We start with an antibody Fv, modelled with loops from both its heavy and light chains against its target, the PTS ascorbate transporter subunit IIB from Aerococcus christensenii. Nothing here comes from a binding experiment: every structure and every effect is a prediction.

The target sequence is: MLKIVAACGNGMGSSLMVKLKIESVCQEMGIDAHIDHMSIGDAKNVYRNYDIIICSQALLHNFSQLENIKVIGLRNLLSTEEIKEKFIENDIK

The starting antibody is: VH: EVQLVQSGAEVKKPGESLRISCKGSGYTFTKHYIEWVRQMPGKGLEWMGDIRPGFSRKTYSPSFQGHVTISADKSISTAYLQWSSLKASDTAMYYCARDRTSNPYAFEYWGQGTLVTVSS VL: DIVMTQTPLSLPVTPGEPASISCKSSQSLFREDVGKDDLTWYLQKPGQSPQLLIYWASKRASGVPDRFSGSGSGTDFTLKISRVEAEDVGVYYCQNFINNRATFGQGTKLEIK

This is the structural model for those sequences.
Amino acid sequence: MLKIVAACGNGMGSSLMVKLKIESVCQEMGIDAHIDHMSIGDAKNVYRNYDIIICSQALLHNFSQLENIKVIGLRNLLSTEEIKEKFIENDIK
Amino acid sequence: EVQLVQSGAEVKKPGESLRISCKGSGYTFTKHYIEWVRQMPGKGLEWMGDIRPGFSRKTYSPSFQGHVTISADKSISTAYLQWSSLKASDTAMYYCARDRTSNPYAFEYWGQGTLVTVSS
Amino acid sequence: DIVMTQTPLSLPVTPGEPASISCKSSQSLFREDVGKDDLTWYLQKPGQSPQLLIYWASKRASGVPDRFSGSGSGTDFTLKISRVEAEDVGVYYCQNFINNRATFGQGTKLEIK
């Protein structure tokens, strides 16, 4: 089971919507995943509990020095099409 | 160095088809969007749409949907803008652009433009 | 669609004098996902492609002189040039990418008088 966290720069509301979109994509693609949502800062503190961080592409630099974790940036965080593309591109199964 | 090189100027008649090109180099072509921007003579900039070449996923401005087709050939790192039937009102300069790495909403790299003239 | 309104549309300036351009949007440009305003400024010099000046409302792009500064938030933004030089002539555009669509202001033509 993959552990995924949606991280947002301005609080929990935006990250919740991204979480819901990721859940929808995982269901469509048949991926067994648990998805959490939190702030960028919280995600940096607990990233070792996760396989994947998903955030805005503009915020990828916040995670640049983390090891043993895949970080995926989205231009449109509410686009299920973009999430699927990024999962395929990063070999997420 | 990131570069976007566009095809040369075109002179066409109404009703003719046209495809213009934008070749990207100096970066991974399939990892970035190519944006298309129109500038009618003496007018401002208008966003037409974009494409993510790796997946052929496209977005069109409502003003241009159904009028133009955006496409790409990732094997030669080239994006295209095409019309099946040109109108005189399509006379304009057409730019392609790519985002800034640290801000996907700002267009840092621009092609030199392709002037399209459509007249009887 | 978000309407971007620039004022003035024409801005004649004397070299060495300051210049100020306003850009107002019909909706907030604040991106909660990033925590920044999605407002970008471009300069299009005569006969050239547009060039990026300012992004995130106030961040200067690489190579842009520090006489250019951007400010504002929400719906009201300003580009300032502390001392206009001859090379600054051209058309200035503001832009946002809210709702997965780029929208430009109508442009402000800066000229030497």

Numbering runs sequentially along each chain, rather than by an antibody scheme. Residues marked heavy or light belong to the antibody, and all others to the target.

In the middle of the interface, target R75 forms salt bridges with heavy E35 and D50 and lies against heavy Y33, P104 and Y105 and light F97. To one side, heavy K31, R52, F55 and R57 meet an acidic helical stretch running from target E81 to E89. To the other, the light chain's CDR-L1 reaches the target loops around N10 and A58. Each mutant is compared with the parent, meaning the best design so far.

We begin in CDR-H3 with heavy T101->L, which scores far below the parent. The threonine only grazes target Q57, and with leucine the model cannot place the antibody reliably. So faint a contact does not explain the loss, though the larger, nonpolar side chain may disturb the loop.

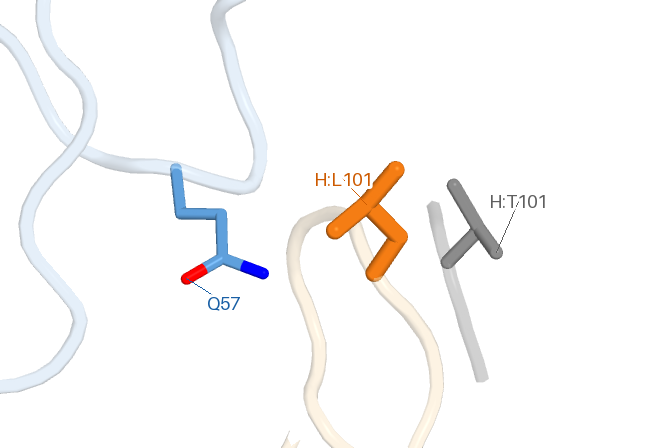
Heavy T101->L laid onto the parent's pose near target Q57, with the old side chain gray, the new one orange and target residues blue. Here and below, any dashes link polar atoms that lie close in one sampled model; the text follows the consensus of the predictions, so the two can differ.

Heavy F55->K, in CDR-H2, is predicted to be very damaging. The phenylalanine rests on target E85, I88 and E89, while the lysine mutant has no dependable binding arrangement. A positive charge might seem suited to those glutamates, but their side chains also contain hydrocarbon, which together with I88 probably makes a seat for a ring.

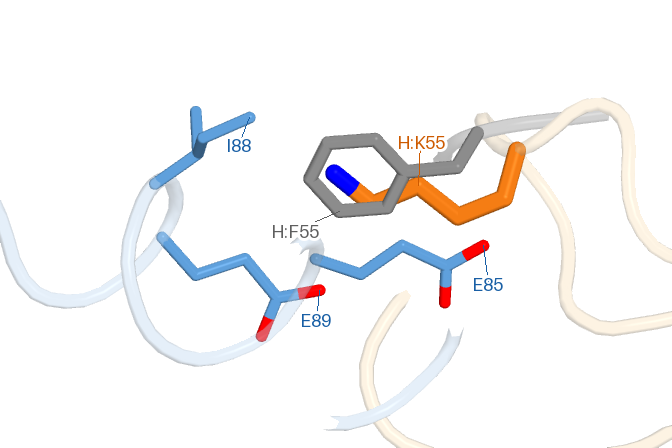
Heavy F55->K beside target E85, I88 and E89.

Next come heavy K31->R in CDR-H1 and heavy R57->I in CDR-H2, and together they score far below the parent. Heavy K31 has a salt bridge to target E89; heavy R57 has one to E85 and also lies along E81 and E82. The mutant's placement is uncertain. Isoleucine gives up a positive charge facing acidic residues, a plausible cost, but we cannot divide the blame between the mutations.

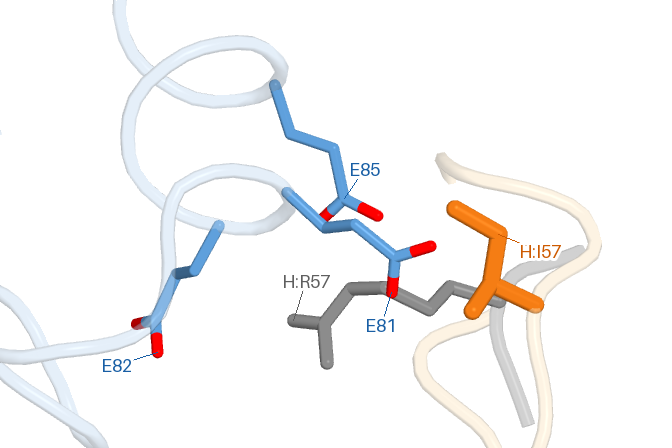
Heavy R57->I laid onto the parent's pose, with target E81, E82 and E85.

With heavy R57->W alone, the prediction is severe damage, and no convincing complex emerges. Tryptophan offers plenty of surface but cannot replace the salt bridge to target E85. This suggests that the glutamate cluster prefers a long, flexible, positive partner.

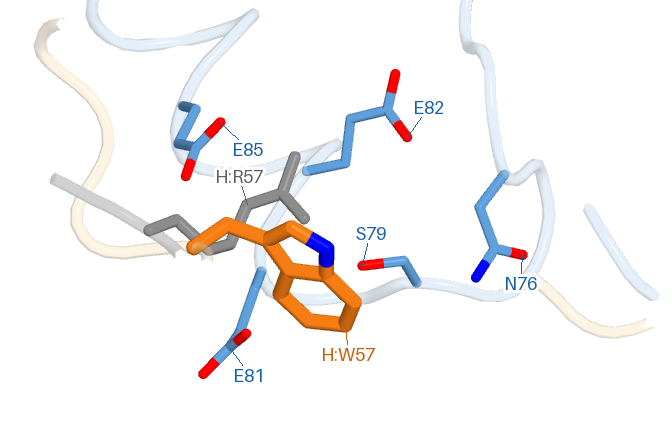
Heavy R57->W laid onto the parent's pose, with target N76, S79, E81, E82 and E85.

Over in CDR-L1, light V34->Y also scores far below the parent. Valine fits against target A58 and L59, a small nonpolar patch, whereas tyrosine leaves the model unsure how the proteins meet. The ring may simply need more room than there is.

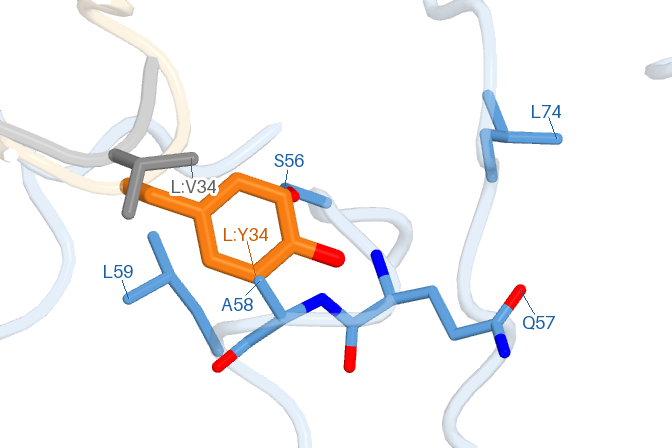
Light V34->Y laid onto the parent's pose, with target S56, Q57, A58, L59 and L74.

Light N100->D, in CDR-L3, scores far above the parent. The asparagine only brushes target R75 and N76. Aspartate, nearly the same shape but negatively charged, forms a salt bridge with R75 and nestles against N76 with a hydrogen bond. Elsewhere, heavy D99 gains a hydrogen bond to target Q57, and light D33 loses touch with L77. The likely benefit is a well-placed charge and hydrogen-bond acceptor with no added bulk. This mutant becomes the parent.

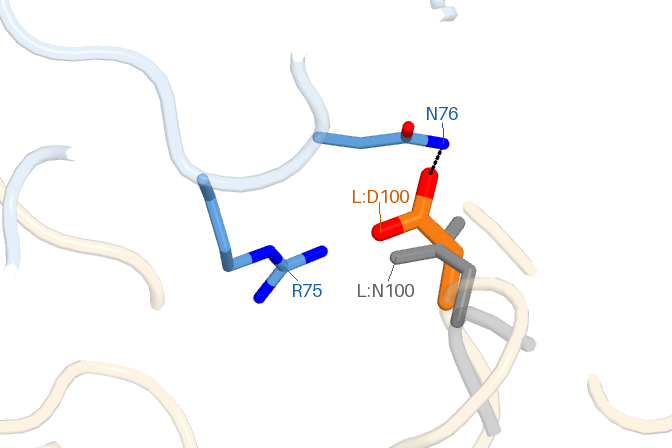
Light N100->D with target R75 and N76.

On that background, heavy S102->M in CDR-H3 with light V34->I is predicted to be damaging. Heavy S102 hardly reaches target A58, while methionine meets L60. Light V34 now rests on A58, and isoleucine extends to S56 and L59 as well. Light D33 also regains L77. However, the heavy D99 bond to Q57 goes, as do the contacts of heavy P104 with A58 and light F30 with N10. The added bulk may push neighboring loops out of place, though neither mutation is tested alone.

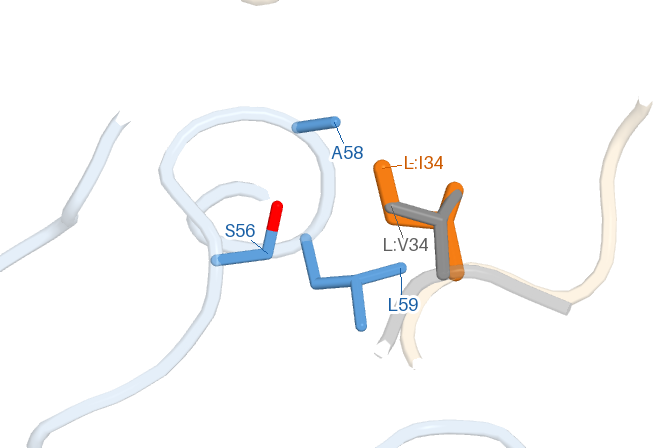
Light V34->I with target S56, A58 and L59.

Pairing heavy Y33->F in CDR-H1 with light D100->T gives a mutant that falls far below the parent and cannot be positioned with confidence. Both sites touch target R75. One mutation removes a hydroxyl from the ring lying against it, and the other removes the carboxylate that engages R75 and N76. Either could contribute.

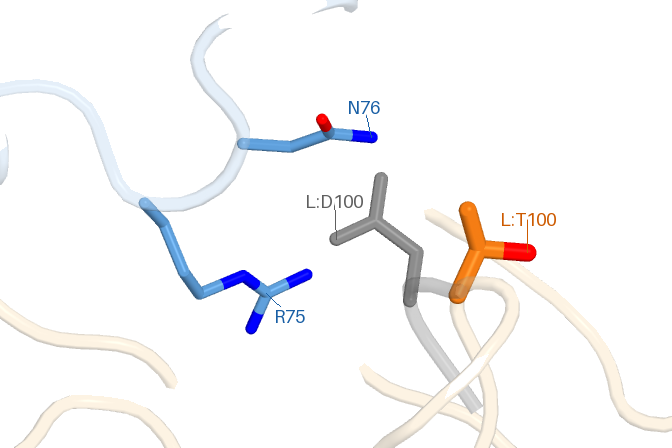
Light D100->T laid onto the parent's pose, with target R75 and N76.

Back in CDR-L1, light D33->S is predicted to be highly damaging. The aspartate's hydrogen bond to target G9 runs from backbone to backbone, so serine could in principle keep it, yet no trustworthy complex results. The contact does not account for this; perhaps the side chain helps shape the loop.

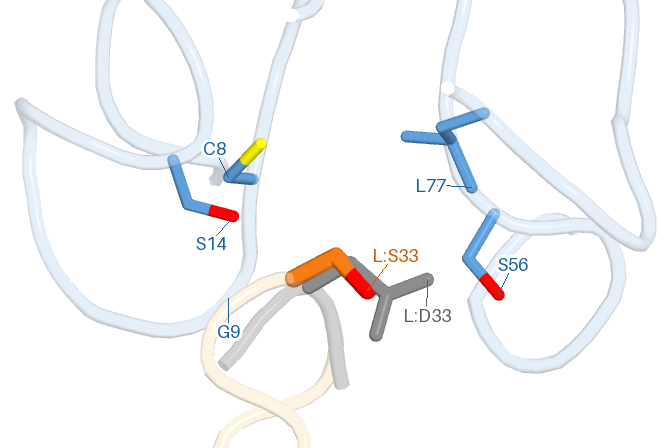
Light D33->S with target C8, G9, S14, S56 and L77.

Now take heavy K31->R with heavy Y105->H in CDR-H3, a combination that scores far below the parent. In the parent, heavy K31 leans on target E89, and heavy Y105 lies against R75 and hydrogen bonds to its backbone. The mutant docks differently: the arginine pairs with target D91 while pressing against the like-charged K93, and the histidine just skims target M1 and D32. Losing the tyrosine's hold could explain the move, but the arginine may share responsibility.

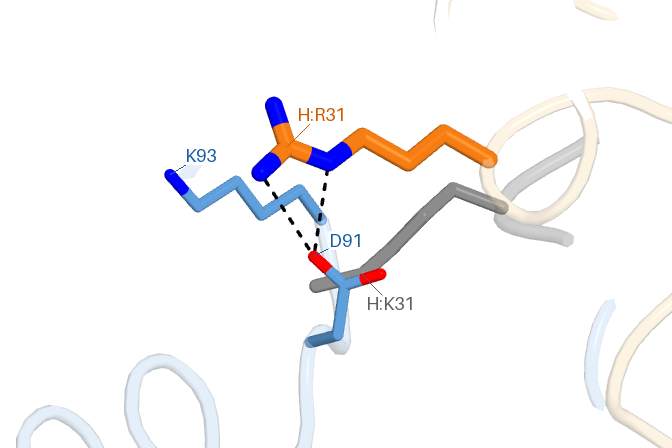
Heavy K31->R with target D91 and K93, the old antibody laid onto the new pose.

Heavy Y105->Q, on its own, scores below the parent. Glutamine keeps no lasting contact with the target, apparently lacking the reach and flat face that tyrosine brings to R75. Light R31 picks up a hydrogen bond to the R75 backbone, but light D100 ends up near the like-charged target E82. Heavy D99 also lets go of Q57, and heavy P104 of A58.

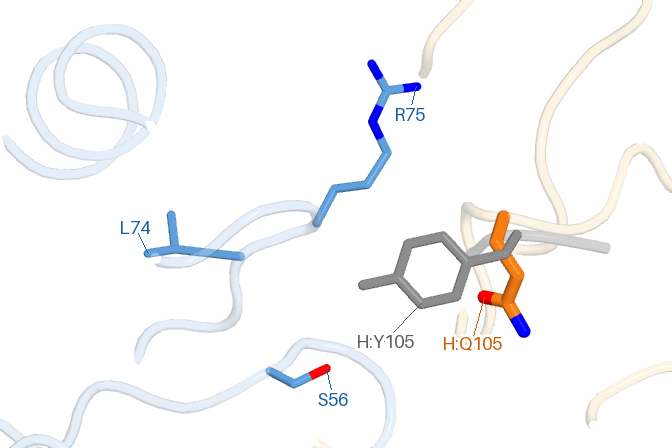
Heavy Y105->Q with target S56, L74 and R75.

Heavy F55->K, now in the parent carrying light D100, is again predicted to be damaging, though less severely. This time we can see the lysine: it touches target E85 without forming a salt bridge and gives up I88 and E89. The heavy D99 bond to Q57 disappears too. Being near acidic residues does not guarantee an ion pair.

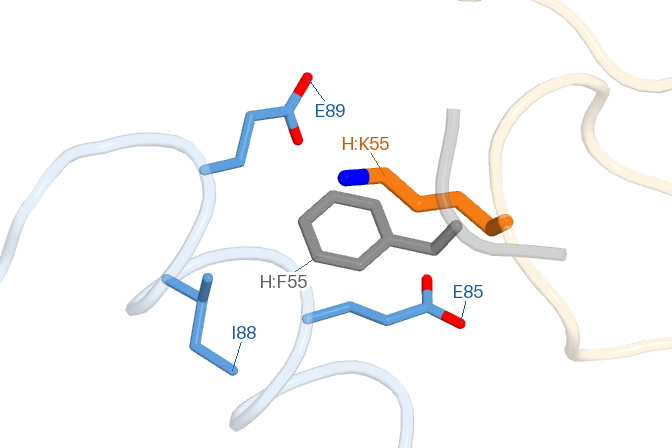
Heavy F55->K against target E85, I88 and E89.

Reversing a charge in CDR-L1 with light E32->K puts the mutant below the parent. The glutamate's backbone hydrogen bonds to that of target N10, while the lysine makes only glancing contact. Heavy R57 gains a salt bridge to E81 and light D33 meets L77, but light F30 leaves N10 and heavy F55 leaves I88. The side chain's charge may influence how the backbones line up.

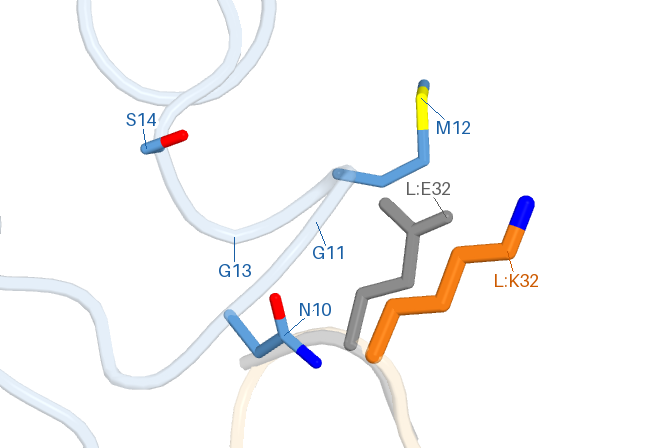
Light E32->K with target N10, G11, M12, G13 and S14.

Light D100->G is predicted to do heavy damage. Glycine has no side chain to engage target R75 or N76, and the heavy D99 bond to Q57 vanishes with those contacts. This supports the idea that the aspartate itself matters, although glycine may also loosen the loop.

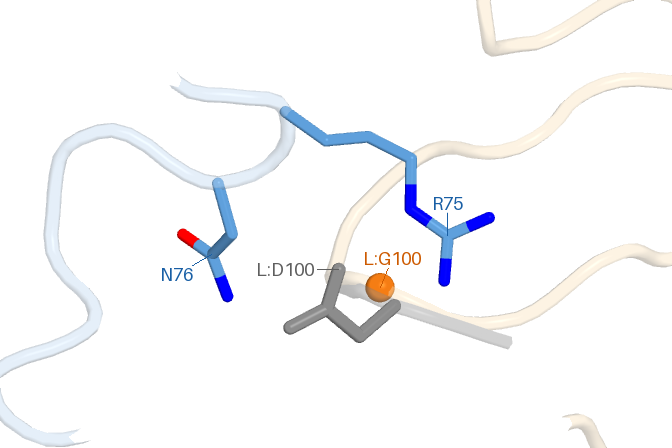
Light D100->G with target R75 and N76.

Heavy R52->Y in CDR-H2, together with light E32->D, is predicted to be advantageous. Heavy R52 forms a salt bridge with target E89 but sits close to the positive K86. Tyrosine hydrogen bonds to both and rests against E89, which makes chemical sense because its neutral hydroxyl can donate and accept. The light-chain aspartate keeps both the negative charge and the backbone bond to N10. The contacts point toward the tyrosine as the source of the gain, but no mutant separates the pair. Both mutations pass into the new parent.

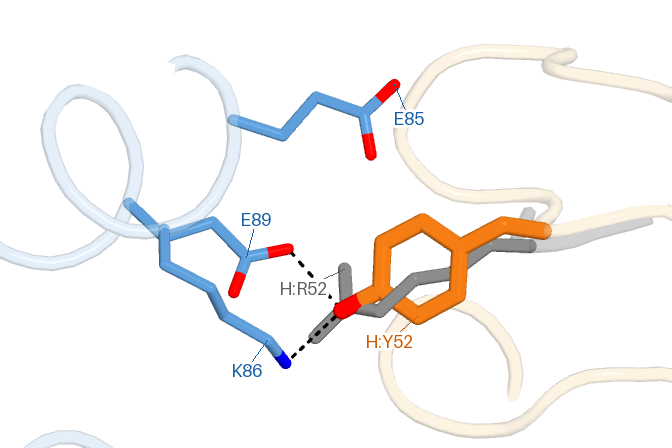
Heavy R52->Y with target E85, K86 and E89.

From there, heavy F55->L scores far below the parent. Like lysine, leucine keeps target E85 but loses I88 and E89. Heavy K31 gains a salt bridge to E89, yet heavy R57 comes near the like-charged R75, and heavy T101 loses a backbone hydrogen bond that this parent makes to Q57. Being nonpolar seems insufficient here; the breadth of the ring probably matters.

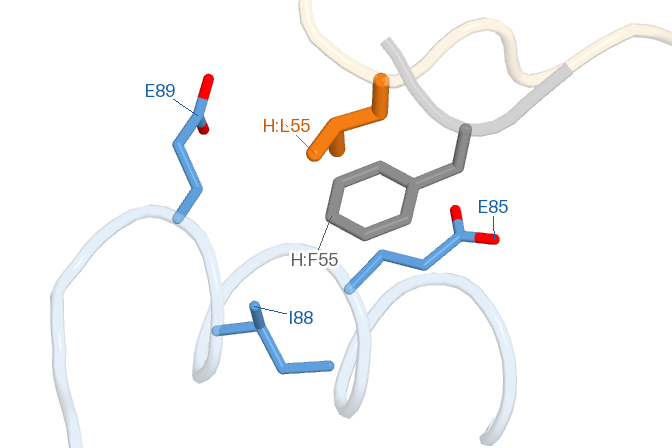
Heavy F55->L with target E85, I88 and E89.

When heavy Y105->Q is made in this parent, the prediction is once more that it is damaging. Glutamine again fails to hold target R75, light R31 bonds to that backbone instead, and heavy D99 and P104 lose Q57 and A58. Like charges also draw together, light D100 with target E82 and heavy R57 with target R75. The repeated pattern suggests that the tyrosine helps keep the surrounding interface aligned.

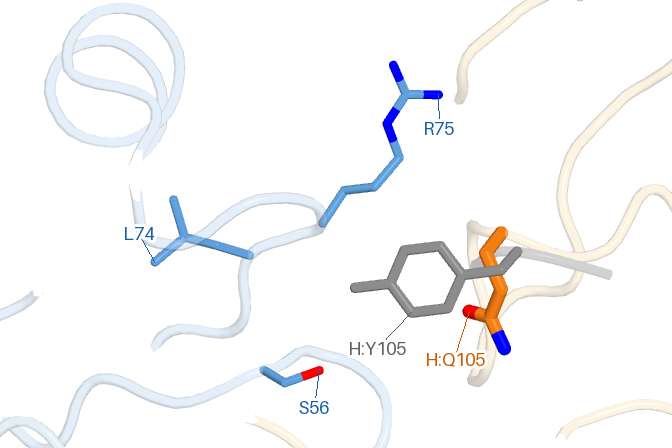
Heavy Y105->Q near target S56, L74 and R75.

The best design overall therefore carries light N100->D, heavy R52->Y and light E32->D. It scores far above the starting antibody, and its interface is predicted with confidence.

Its sequence is: VH: EVQLVQSGAEVKKPGESLRISCKGSGYTFTKHYIEWVRQMPGKGLEWMGDIYPGFSRKTYSPSFQGHVTISADKSISTAYLQWSSLKASDTAMYYCARDRTSNPYAFEYWGQGTLVTVSS VL: DIVMTQTPLSLPVTPGEPASISCKSSQSLFRDDVGKDDLTWYLQKPGQSPQLLIYWASKRASGVPDRFSGSGSGTDFTLKISRVEAEDVGVYYCQNFINDRATFGQGTKLEIK

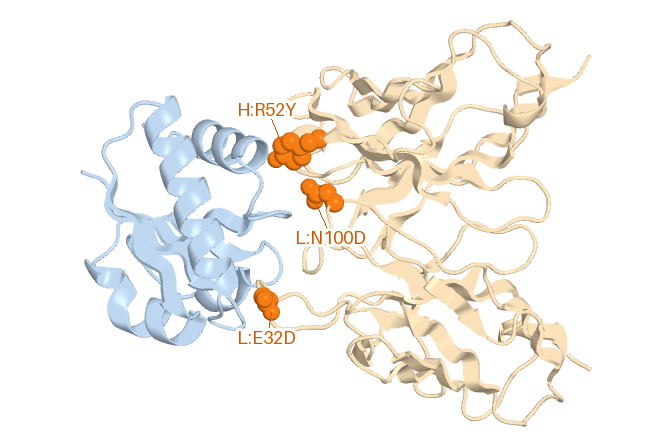
The whole final complex, with the target pale blue, the antibody pale orange and the side chains that differ from the start as orange spheres.

So what does this target want? Around R75, the predictions favor acidic and aromatic side chains together. Heavy E35 and D50 supply the salt bridges, and heavy Y33, P104 and Y105 and light F97 enclose the arginine, although of these only Y105 is tested alone. Next door, they favor aspartate at light 100, which in the final model holds N76 but no longer shows its salt bridge to R75.

Along the helix, they favor a broad aromatic ring at heavy 55 across E85, I88 and E89, and arginine at heavy 57 facing the glutamates. Where K86 and E89 put opposite charges side by side, the favored design has a neutral, hydrogen-bonding tyrosine at heavy 52.

At the target's loops, the favored side chains are acidic at light 32 and 33, whose backbones bond to N10 and G9, and compact at light 34, against A58 and L59. Heavy D99 and T101 hydrogen bond to Q57. The predictions argue against adding bulk near Q57 and A58, replacing the rings at heavy 55 and 105, or removing the charges at heavy 57 and light 100. Above all, they disfavor gaining a contact in one place at the expense of the fit around it.